Interviewer: The target is a CYTH domain-containing protein from Gemmataceae.

Target sequence: MLEVEVKYRNADRTAAVATLLNWGATLVQDRTDVDLYFQAPDRDLKASDEAFRLRRIGAKNCLTYKGPRRDTETKTRPEIEVPLGDGDATATDMERMLVALGYRPVTTVRKKRRVYQFHREGFDLEACFDSVDRVGEFVELEIQAEEPQYEAAKTVLLAAAAELGLSEKEPRSYLGLVLEAQNAPA

Starting minibinder sequence: MSELEIELPKYKKEYLELLSKIKNAKDVSEELVEEVAELQYKAGKLYHKEKGGENNKAFRKYLAAYVAQ

A model of the two together, with the target as the first chain:
């Protein structure tokens, strides 16, 4: 299963949401994500275009691995997500285990996310409206697709973005943007 | 009577009016867009609480039928 995704900056979010609502989209999640990213002990994940994080959404915890991007038009990449047990103690123990195994915390990405779901051209899509601490606001469109449907999913996703008025792609990850903000002159 | 059947009628008129304003407007206010989105979100939470799971396609179909009344 591939996550076919594109991120956009400088969107007219009010206009995009209005268009989504006219398409019959529904707001299905309103959440805060607290993502602690790690560097691996055996390789430089940034250099290999990989990511590894512990995500907290309220009491829910999960680990996410993202593999290298496979194309330049989208941020399509392999994704493995493993749910953990609930609560702060589980998150703390998971971090301690990773540190004991040689992983190093890099930084935390905190964002508020509103998720709309809609349907177009035989695909179910999500539009995520993100407010990311320290770096600003973004819109992501995504489709979860199997390999045989990848090219069709990409076409549908990019067409939907154009109709929503989304044009300024942001190729950098939120992790990348946060790290740049941390290193900016005071 | 389900919680969904009790709570949704309380804002059906407002919801239908808001959808009509968005559907017909060239420029809609951020407040209007947020009002519609919040009503859909609340309805979705009630729907999933009653039906179980997170079948959002079924919710969208239910909401469409409900507002068409």
């Amino acid at each position: 299963m591939l996550e076919v995704e594109v991120k956009y900056r400088n969107a007219d979010r009010t206009a995009a949401v209005a268009t989504l609502l006219n398409w019959g989209a529904t707001l299905v999640q309103d959440r805060t994500d607290v993502d602690l990213y790690f560097q691996a002990p055996d390789r430089d994940l940034k250099a290999s275009d990989e990511a590894f994080r512990l995500r907290r959404i309220g009491a829910k915890n999960c680990l996410t691995y993202k593999g290298p991007r496979r194309d330049t038009e989208t941020k399509t990449r392999p994704e493995i997500e493993v749910p953990l047990g609930d609560g702060d103690a589980t998150a703390t123990d998971m971090e301690r285990m990773l540190v004991a195994l040689g992983y190093r915390p890099v930084t935390t990405v905190r964002k508020k996310r509103r998720v709309y779901q809609f349907h177009r051209e035989g695909f179910d899509l999500e539009a995520c409206f993100d407010s990311v601490d320290r770096v600003g606001e973004f819109v992501e469109l995504e489709i979860q697709a199997e390999e045989p449907q990848y090219e069709a999913a990409k076409t549908v996703l990019l067409a939907a973005a154009a109709e929503l008025g989304l044009s300024e792609k942001e190729p950098r990850s939120y992790l990348g943007l946060v790290l740049e903000a941390q290193n900016a002159p005071a | 009577m389900s919680e969904l059947e009790i709570e949704l009628p309380k804002y059906k008129k407002e919801y239908l009016e808001l959808l009509s304003k968005i559907k017909n407007a060239k420029d809609v206010s951020e407040e209007l867009v947020e009002e519609v989105a919040e009503l859909q979100y609340k309805a979705g939470k009630l729907y999933h609480k009653e039906k179980g799971g997170e079948n959002n396609k079924a919710f969208r179909k239910y909401l469409a039928a409900y507002v068409a009344q």

Designer: All structures and binding effects here are computed predictions, not measurements.

Interviewer: The first mutant of the binder is Lys23→His + Ser29→Gln. What happens?

Designer: Lys23, in helix 1, makes a backbone hydrogen bond to target Asn22, and loop residue Ser29 grazes target Thr14. The pair is expected to reduce affinity. The mutant has no reliable pose, so contacts cannot say why. The starting design stays.

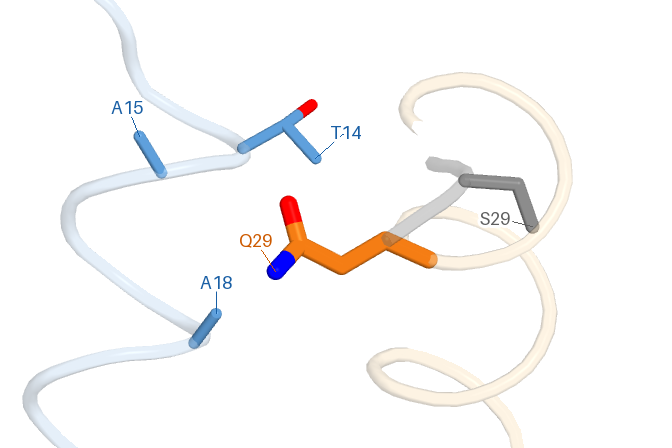
Ser29→Gln near target Thr14, Ala15 and Ala18, with the old side chain gray, the new one orange and target residues blue. These views use one predicted model apiece and draw its polar contacts as dashes; the discussion ignores those that don't recur across predictions.

Interviewer: What about Ala37→Val + Gln40→Asn, in helix 2?

Designer: Ala37 rests on target Leu27, while Gln40 hydrogen-bonds to the target's Ala25 backbone and lies against Thr26. This mutant is predicted to bind far more tightly and becomes the best design so far. Val37 meets target Leu21 and Tyr116, and Asn40 keeps glutamine's contacts while adding a bond to the target's Leu27 backbone. Binder Tyr41 gains one to the target's Asp30 backbone. Valine may fill a hydrophobic space better, though neither change is tested alone.

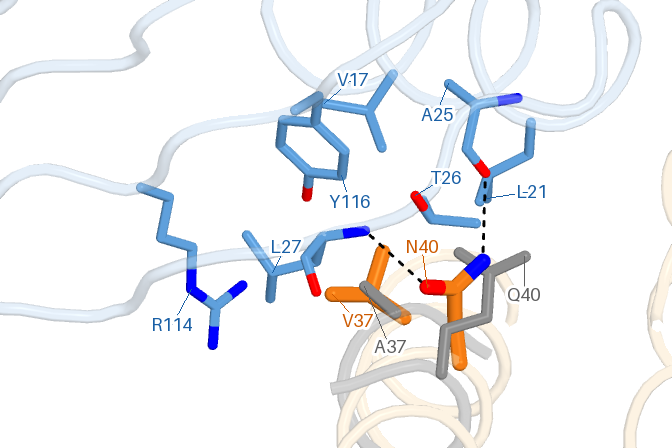
Ala37→Val + Gln40→Asn with target Leu21, Ala25, Thr26, Leu27 and Tyr116.

Interviewer: With those carried forward, how does Lys23→Asn + Lys57→His fare?

Designer: Lys23 leans on target Asn22, and Lys57, in helix 3, forms a salt bridge with target Asp124. The modelled interaction gets much weaker. Asn23 hydrogen-bonds to Asn22, but His57 only brushes target His119 and Asp124. Histidine is shorter and mostly neutral, so the lost charge pair is a plausible cause.

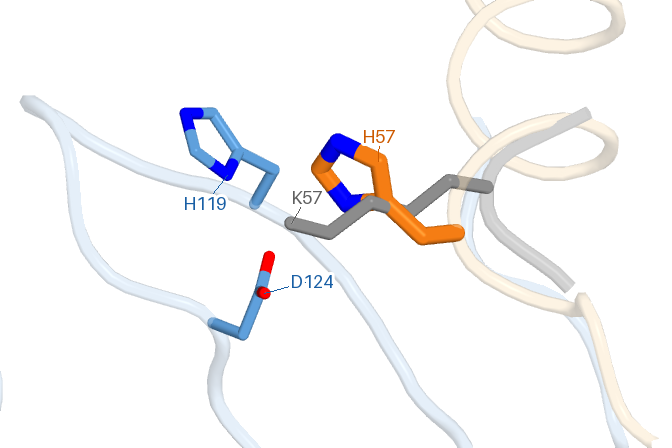
Lys57→His beside target His119 and Asp124.

Interviewer: And Val33→Arg + Glu34→Val?

Designer: Both sit in helix 2, where Val33 contacts target Thr14 and Val17, and Glu34 pairs with target Arg114. Predicted binding is greatly reduced, and no dependable pose emerges. A long, charged side chain probably suits that nonpolar contact poorly, and valine cannot form a salt bridge.

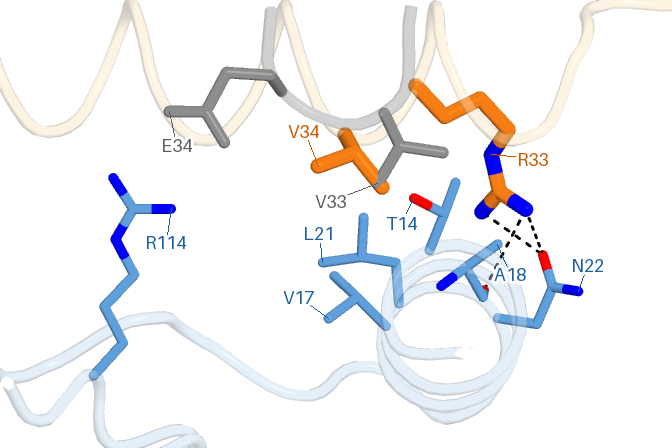
Val33→Arg + Glu34→Val with target Thr14, Val17, Ala18 and Arg114.

Interviewer: What does Pro9→Lys + Tyr15→Leu do in helix 1?

Designer: Pro9 has no lasting contact with the target, and Tyr15 lightly touches target Leu21 and Ala25. The combination is predicted to be very damaging. The binder's placement becomes uncertain, and those sparse original contacts do not explain so large a loss.

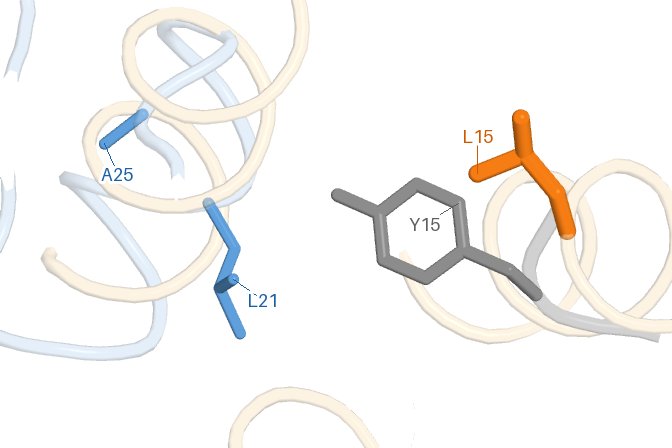
Tyr15→Leu near target Leu21 and Ala25, with the mutant overlaid on the earlier design's pose.

Interviewer: Suppose the pair is Tyr15→Leu + Asp27→Lys instead.

Designer: Tyr15 skims target Leu21 and Ala25, while Asp27 sits in a loop without a regular target partner. This is expected to reduce affinity sharply. Neither new residue engages the target, and binder Val37 loses target Leu21. Both mutants with Leu15 fare badly, hinting that tyrosine matters more than its light contact suggests.

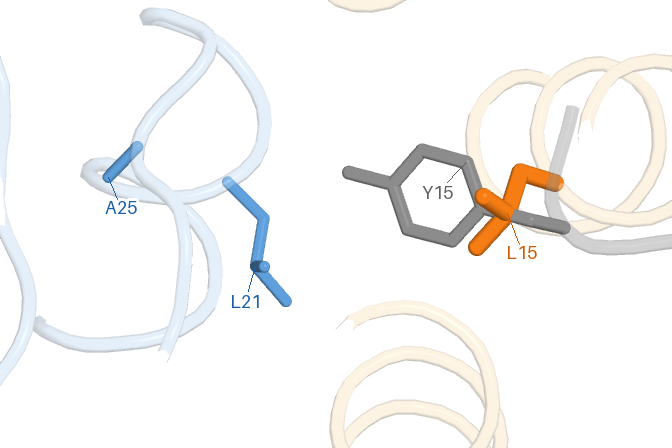
Tyr15→Leu beside target Leu21 and Ala25.

Interviewer: How about Asn40→Gln + Arg60→Met?

Designer: Asn40 bonds to the target backbone at Ala25 and Leu27. Arg60, in helix 3, lies against target Thr26, Gln117 and Phe118 and bridges to Asp124. The mutant is predicted to bind far more weakly. Gln40 keeps both backbone bonds, so they are not unique to asparagine. Met60 loses Gln117 and the salt bridge, and binder Tyr41 leaves target Gln29 and Asp30. The losses at these two sites may add up.

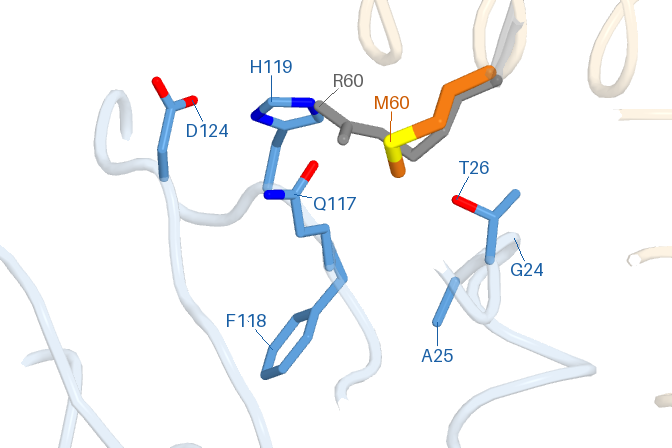
Arg60→Met with target Thr26, Gln117, Phe118 and Asp124.

Interviewer: What follows from Lys23→Tyr + Asn40→Arg?

Designer: Lys23 touches target Asn22, and Asn40 holds the target backbone on either side of Thr26. Predicted binding is strongly reduced. Tyr23 still touches Asn22, but Arg40 bonds to the target backbone at Leu21, Gly24 and Ala25, giving up Leu27. Binder Tyr41 also loses its backbone bond. Arginine may be too long to sit here without disturbing its neighbours.

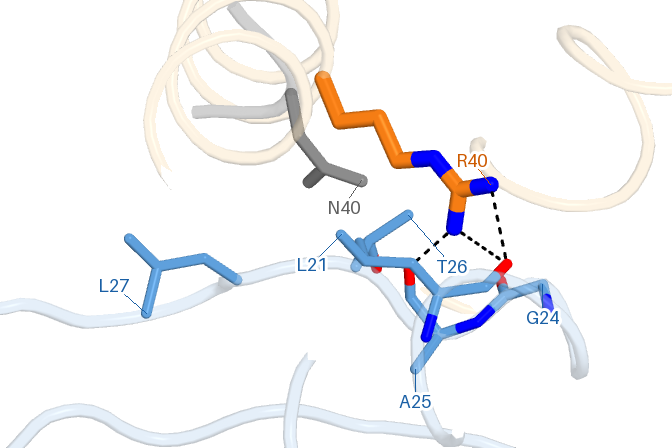
Asn40→Arg among target Leu21, Gly24, Ala25, Thr26 and Leu27.

Interviewer: And His48→Phe + Arg60→Met?

Designer: His48, in helix 2, makes no consistent target contact, whereas Arg60 pairs with target Asp124. The modelled interaction gets weaker. Phe48 finds no partner, and Met60 retains target Thr26 and Phe118 without the salt bridge. Methionine seems to replace arginine's nonpolar stem but not its charged tip. Binder Tyr41's backbone bond goes too.

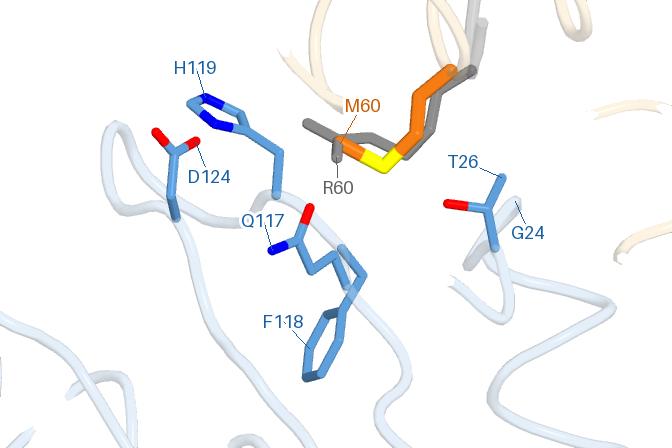
Arg60→Met near target Thr26, Phe118 and Asp124.

Interviewer: What if the combination is Tyr15→Leu + Arg60→Met?

Designer: Tyr15 just reaches target Leu21 and Ala25, and Arg60 spans target Thr26, Gln117, Phe118 and Asp124. Together the changes are predicted to be damaging. Leu15 loses touch, and Met60 keeps only Thr26 and Gln117. New contacts elsewhere, including binder Val67 with target Asn22, apparently do not compensate.

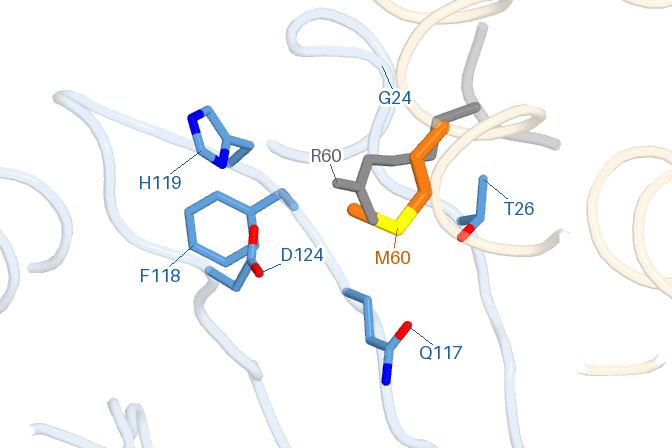
Arg60→Met alongside target Thr26, Gln117 and Asp124.

Interviewer: How does Lys57→Leu + Gln69→Lys compare with the best design so far?

Designer: Lys57 forms its salt bridge with target Asp124, and Gln69, at the binder's tail, grazes target Arg120. This mutant is predicted to bind more weakly. Neither replacement holds a target contact. As with histidine at 57, losing the positive charge there is the likely cost.

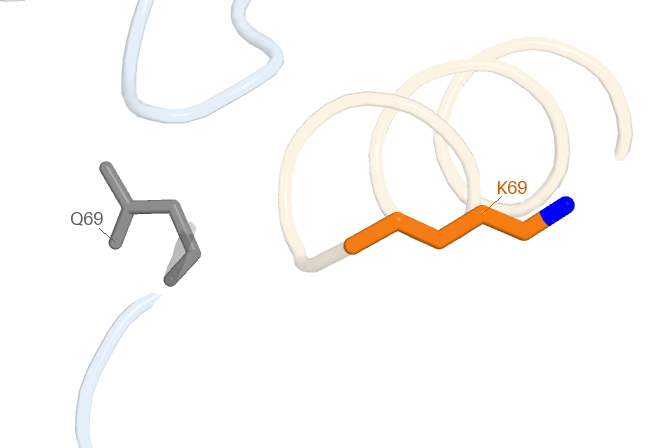
Gln69→Lys, with the old binder overlaid on the new pose and no target residue near enough to draw.

Interviewer: What about Glu30→Asn + Gln69→Phe?

Designer: Glu30, in helix 2, brushes target Thr14, as Gln69 does target Arg120. Predicted binding is reduced. Asn30 gains a hydrogen bond to Thr14, but Phe69 has no stable partner, and binder Val28 loses target Ala18. A hydrogen bond at the rim competes with water and may be worth little.

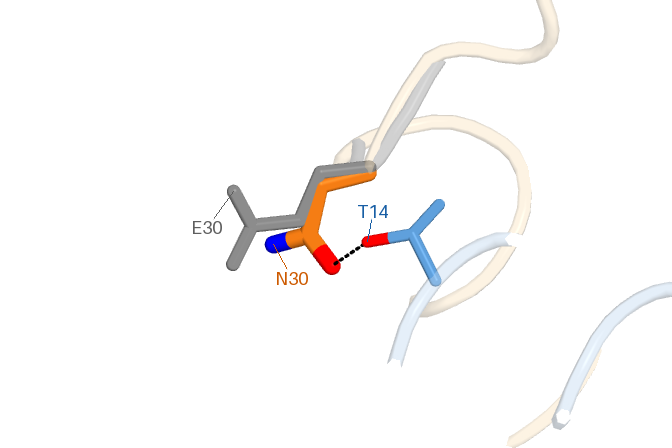
Glu30→Asn beside target Thr14.

Interviewer: And Ser20→Glu + Arg60→Met?

Designer: Ser20, in helix 1, has no persistent target contact, while Arg60 bridges to target Asp124. The pair is expected to reduce affinity. Glu20 stays unengaged, and Met60 touches target Thr26 and Gln117. The salt bridge is missing in every mutant with Met60, making it the common suspect, although that change never appears alone.

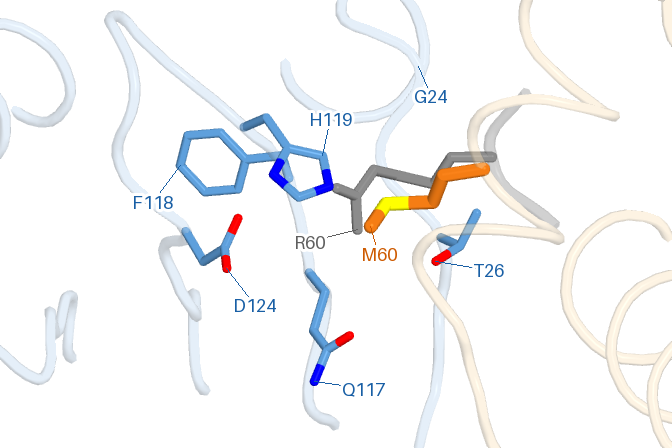
Arg60→Met with target Gly24, Thr26, Gln117 and Asp124.

Interviewer: What is the prediction for Lys23→Arg + Phe59→Glu?

Designer: Lys23 rests on target Asn22, and Phe59, in helix 3, on target Thr26. The modelled interaction gets far weaker, with no trustworthy pose. Arginine is a conservative swap, so exchanging an aromatic ring for a charge looks more disruptive, but either change could contribute.

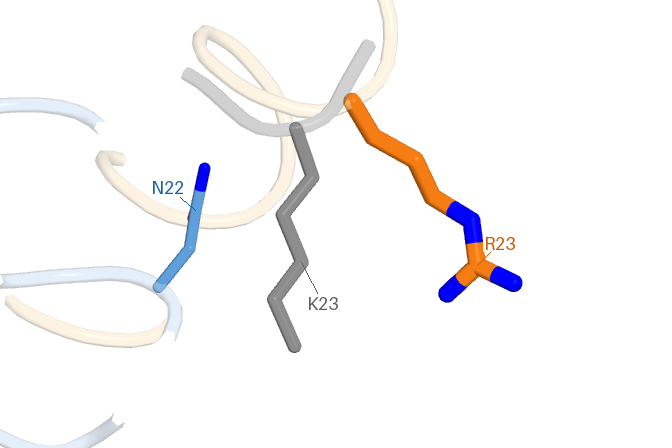
Lys23→Arg near target Asn22, with the mutant overlaid on the earlier design's pose.

Interviewer: How does Glu7→Tyr + Glu14→Lys fare?

Designer: Both glutamates lie in helix 1 without lasting target contacts. The mutant is predicted to bind much more tightly and becomes the best design so far. Neither new residue engages the target, so direct contacts do not explain it. Binder Tyr15 and Leu18 now settle against target Leu21 in place of binder Leu19 and Val37, and Tyr15 hydrogen-bonds to its backbone. Making the binder less negative might shift helix 1 or ease long-range repulsion.

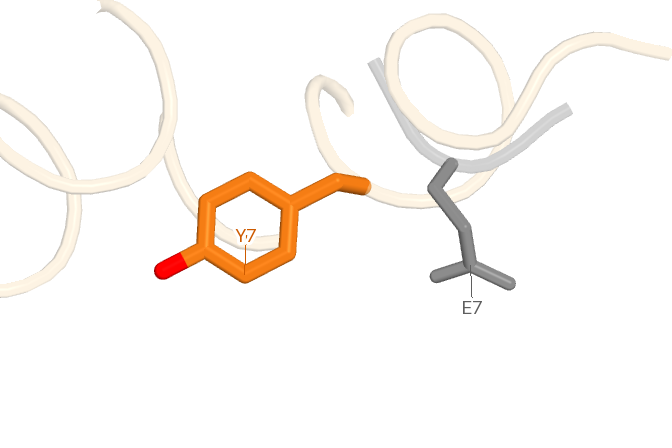
Glu7→Tyr, with no target residue near enough to draw.

Interviewer: Building on that, what does Tyr41→Arg + Arg60→Asn do?

Designer: Tyr41, in helix 2, covers the target strand from Leu27 to Asp30 and bonds to its backbone. Arg60 now touches target Gly24, Thr26 and Phe118 and still pairs with Asp124. The changes are predicted to be highly damaging. Arg41 bridges to Asp30 but approaches the like-charged target Arg114, while Asn60 hydrogen-bonds to target Thr26 and Gln117. These bonds probably cannot repay the lost aromatic packing and Asp124 pairing. Binder Tyr15 and Leu18 also leave target Leu21.

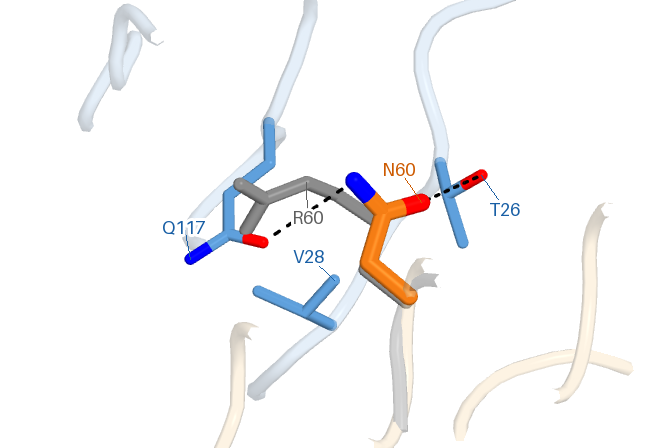
Arg60→Asn near target Thr26, Val28 and Gln117, with the old binder overlaid on the new pose.

Interviewer: And Glu34→Ile + Arg60→His?

Designer: Glu34 forms a salt bridge with target Arg114, and Arg60 one with target Asp124. Predicted binding is greatly reduced. There is no credible pose to inspect, but removing both charge pairs is a reasonable explanation.

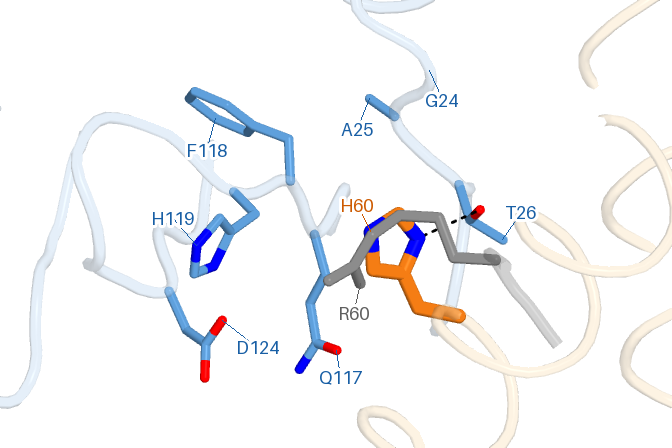
Arg60→His with target Thr26, Gln117, Phe118 and Asp124.

Interviewer: Which design is best overall?

Designer: The one carrying Glu7→Tyr + Glu14→Lys + Ala37→Val + Gln40→Asn. It is predicted to bind far more tightly than the start, with a confidently modelled interface.

Final sequence: MSELEIYLPKYKKKYLELLSKIKNAKDVSEELVEEVVELNYKAGKLYHKEKGGENNKAFRKYLAAYVAQ

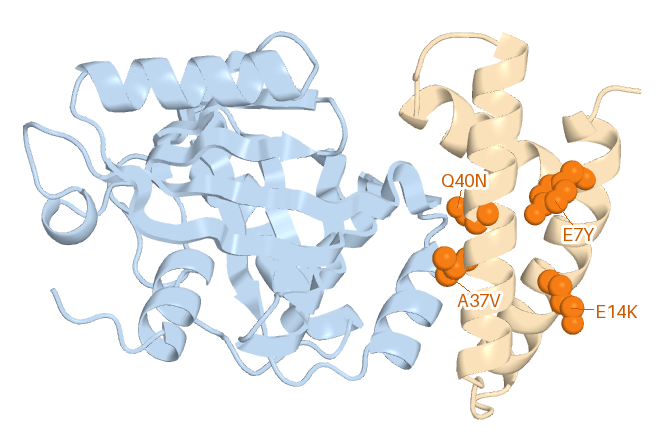
The whole final complex, with the target pale blue, the binder pale orange and side chains that differ from the start as orange spheres.

Interviewer: What does this target want from a binder?

Designer: The predictions favor hydrophobic side chains against the target helix from Thr14 to Asn22, supplied by binder Tyr15, Leu18, Leu19, Ile22, Val33 and Val36, with Val37 against target Tyr116. Along the target's Ala25 to Asp30 stretch, they favor a compact amide at binder position 40 and tyrosine at 41, both bonding to backbone, supported by Asn56 and Phe59. They also favor matched charges: binder Glu34 opposite target Arg114, and binder Lys57 and Arg60 opposite target Asp124. Away from the interface, tyrosine at 7 with lysine at 14 is preferred to two glutamates.

The predictions disfavor mutants that remove those salt bridges, put arginine at binder position 33, 40 or 41, or give up the rings at 15 and 59. Because the changes all come in pairs, each single-position preference remains an inference.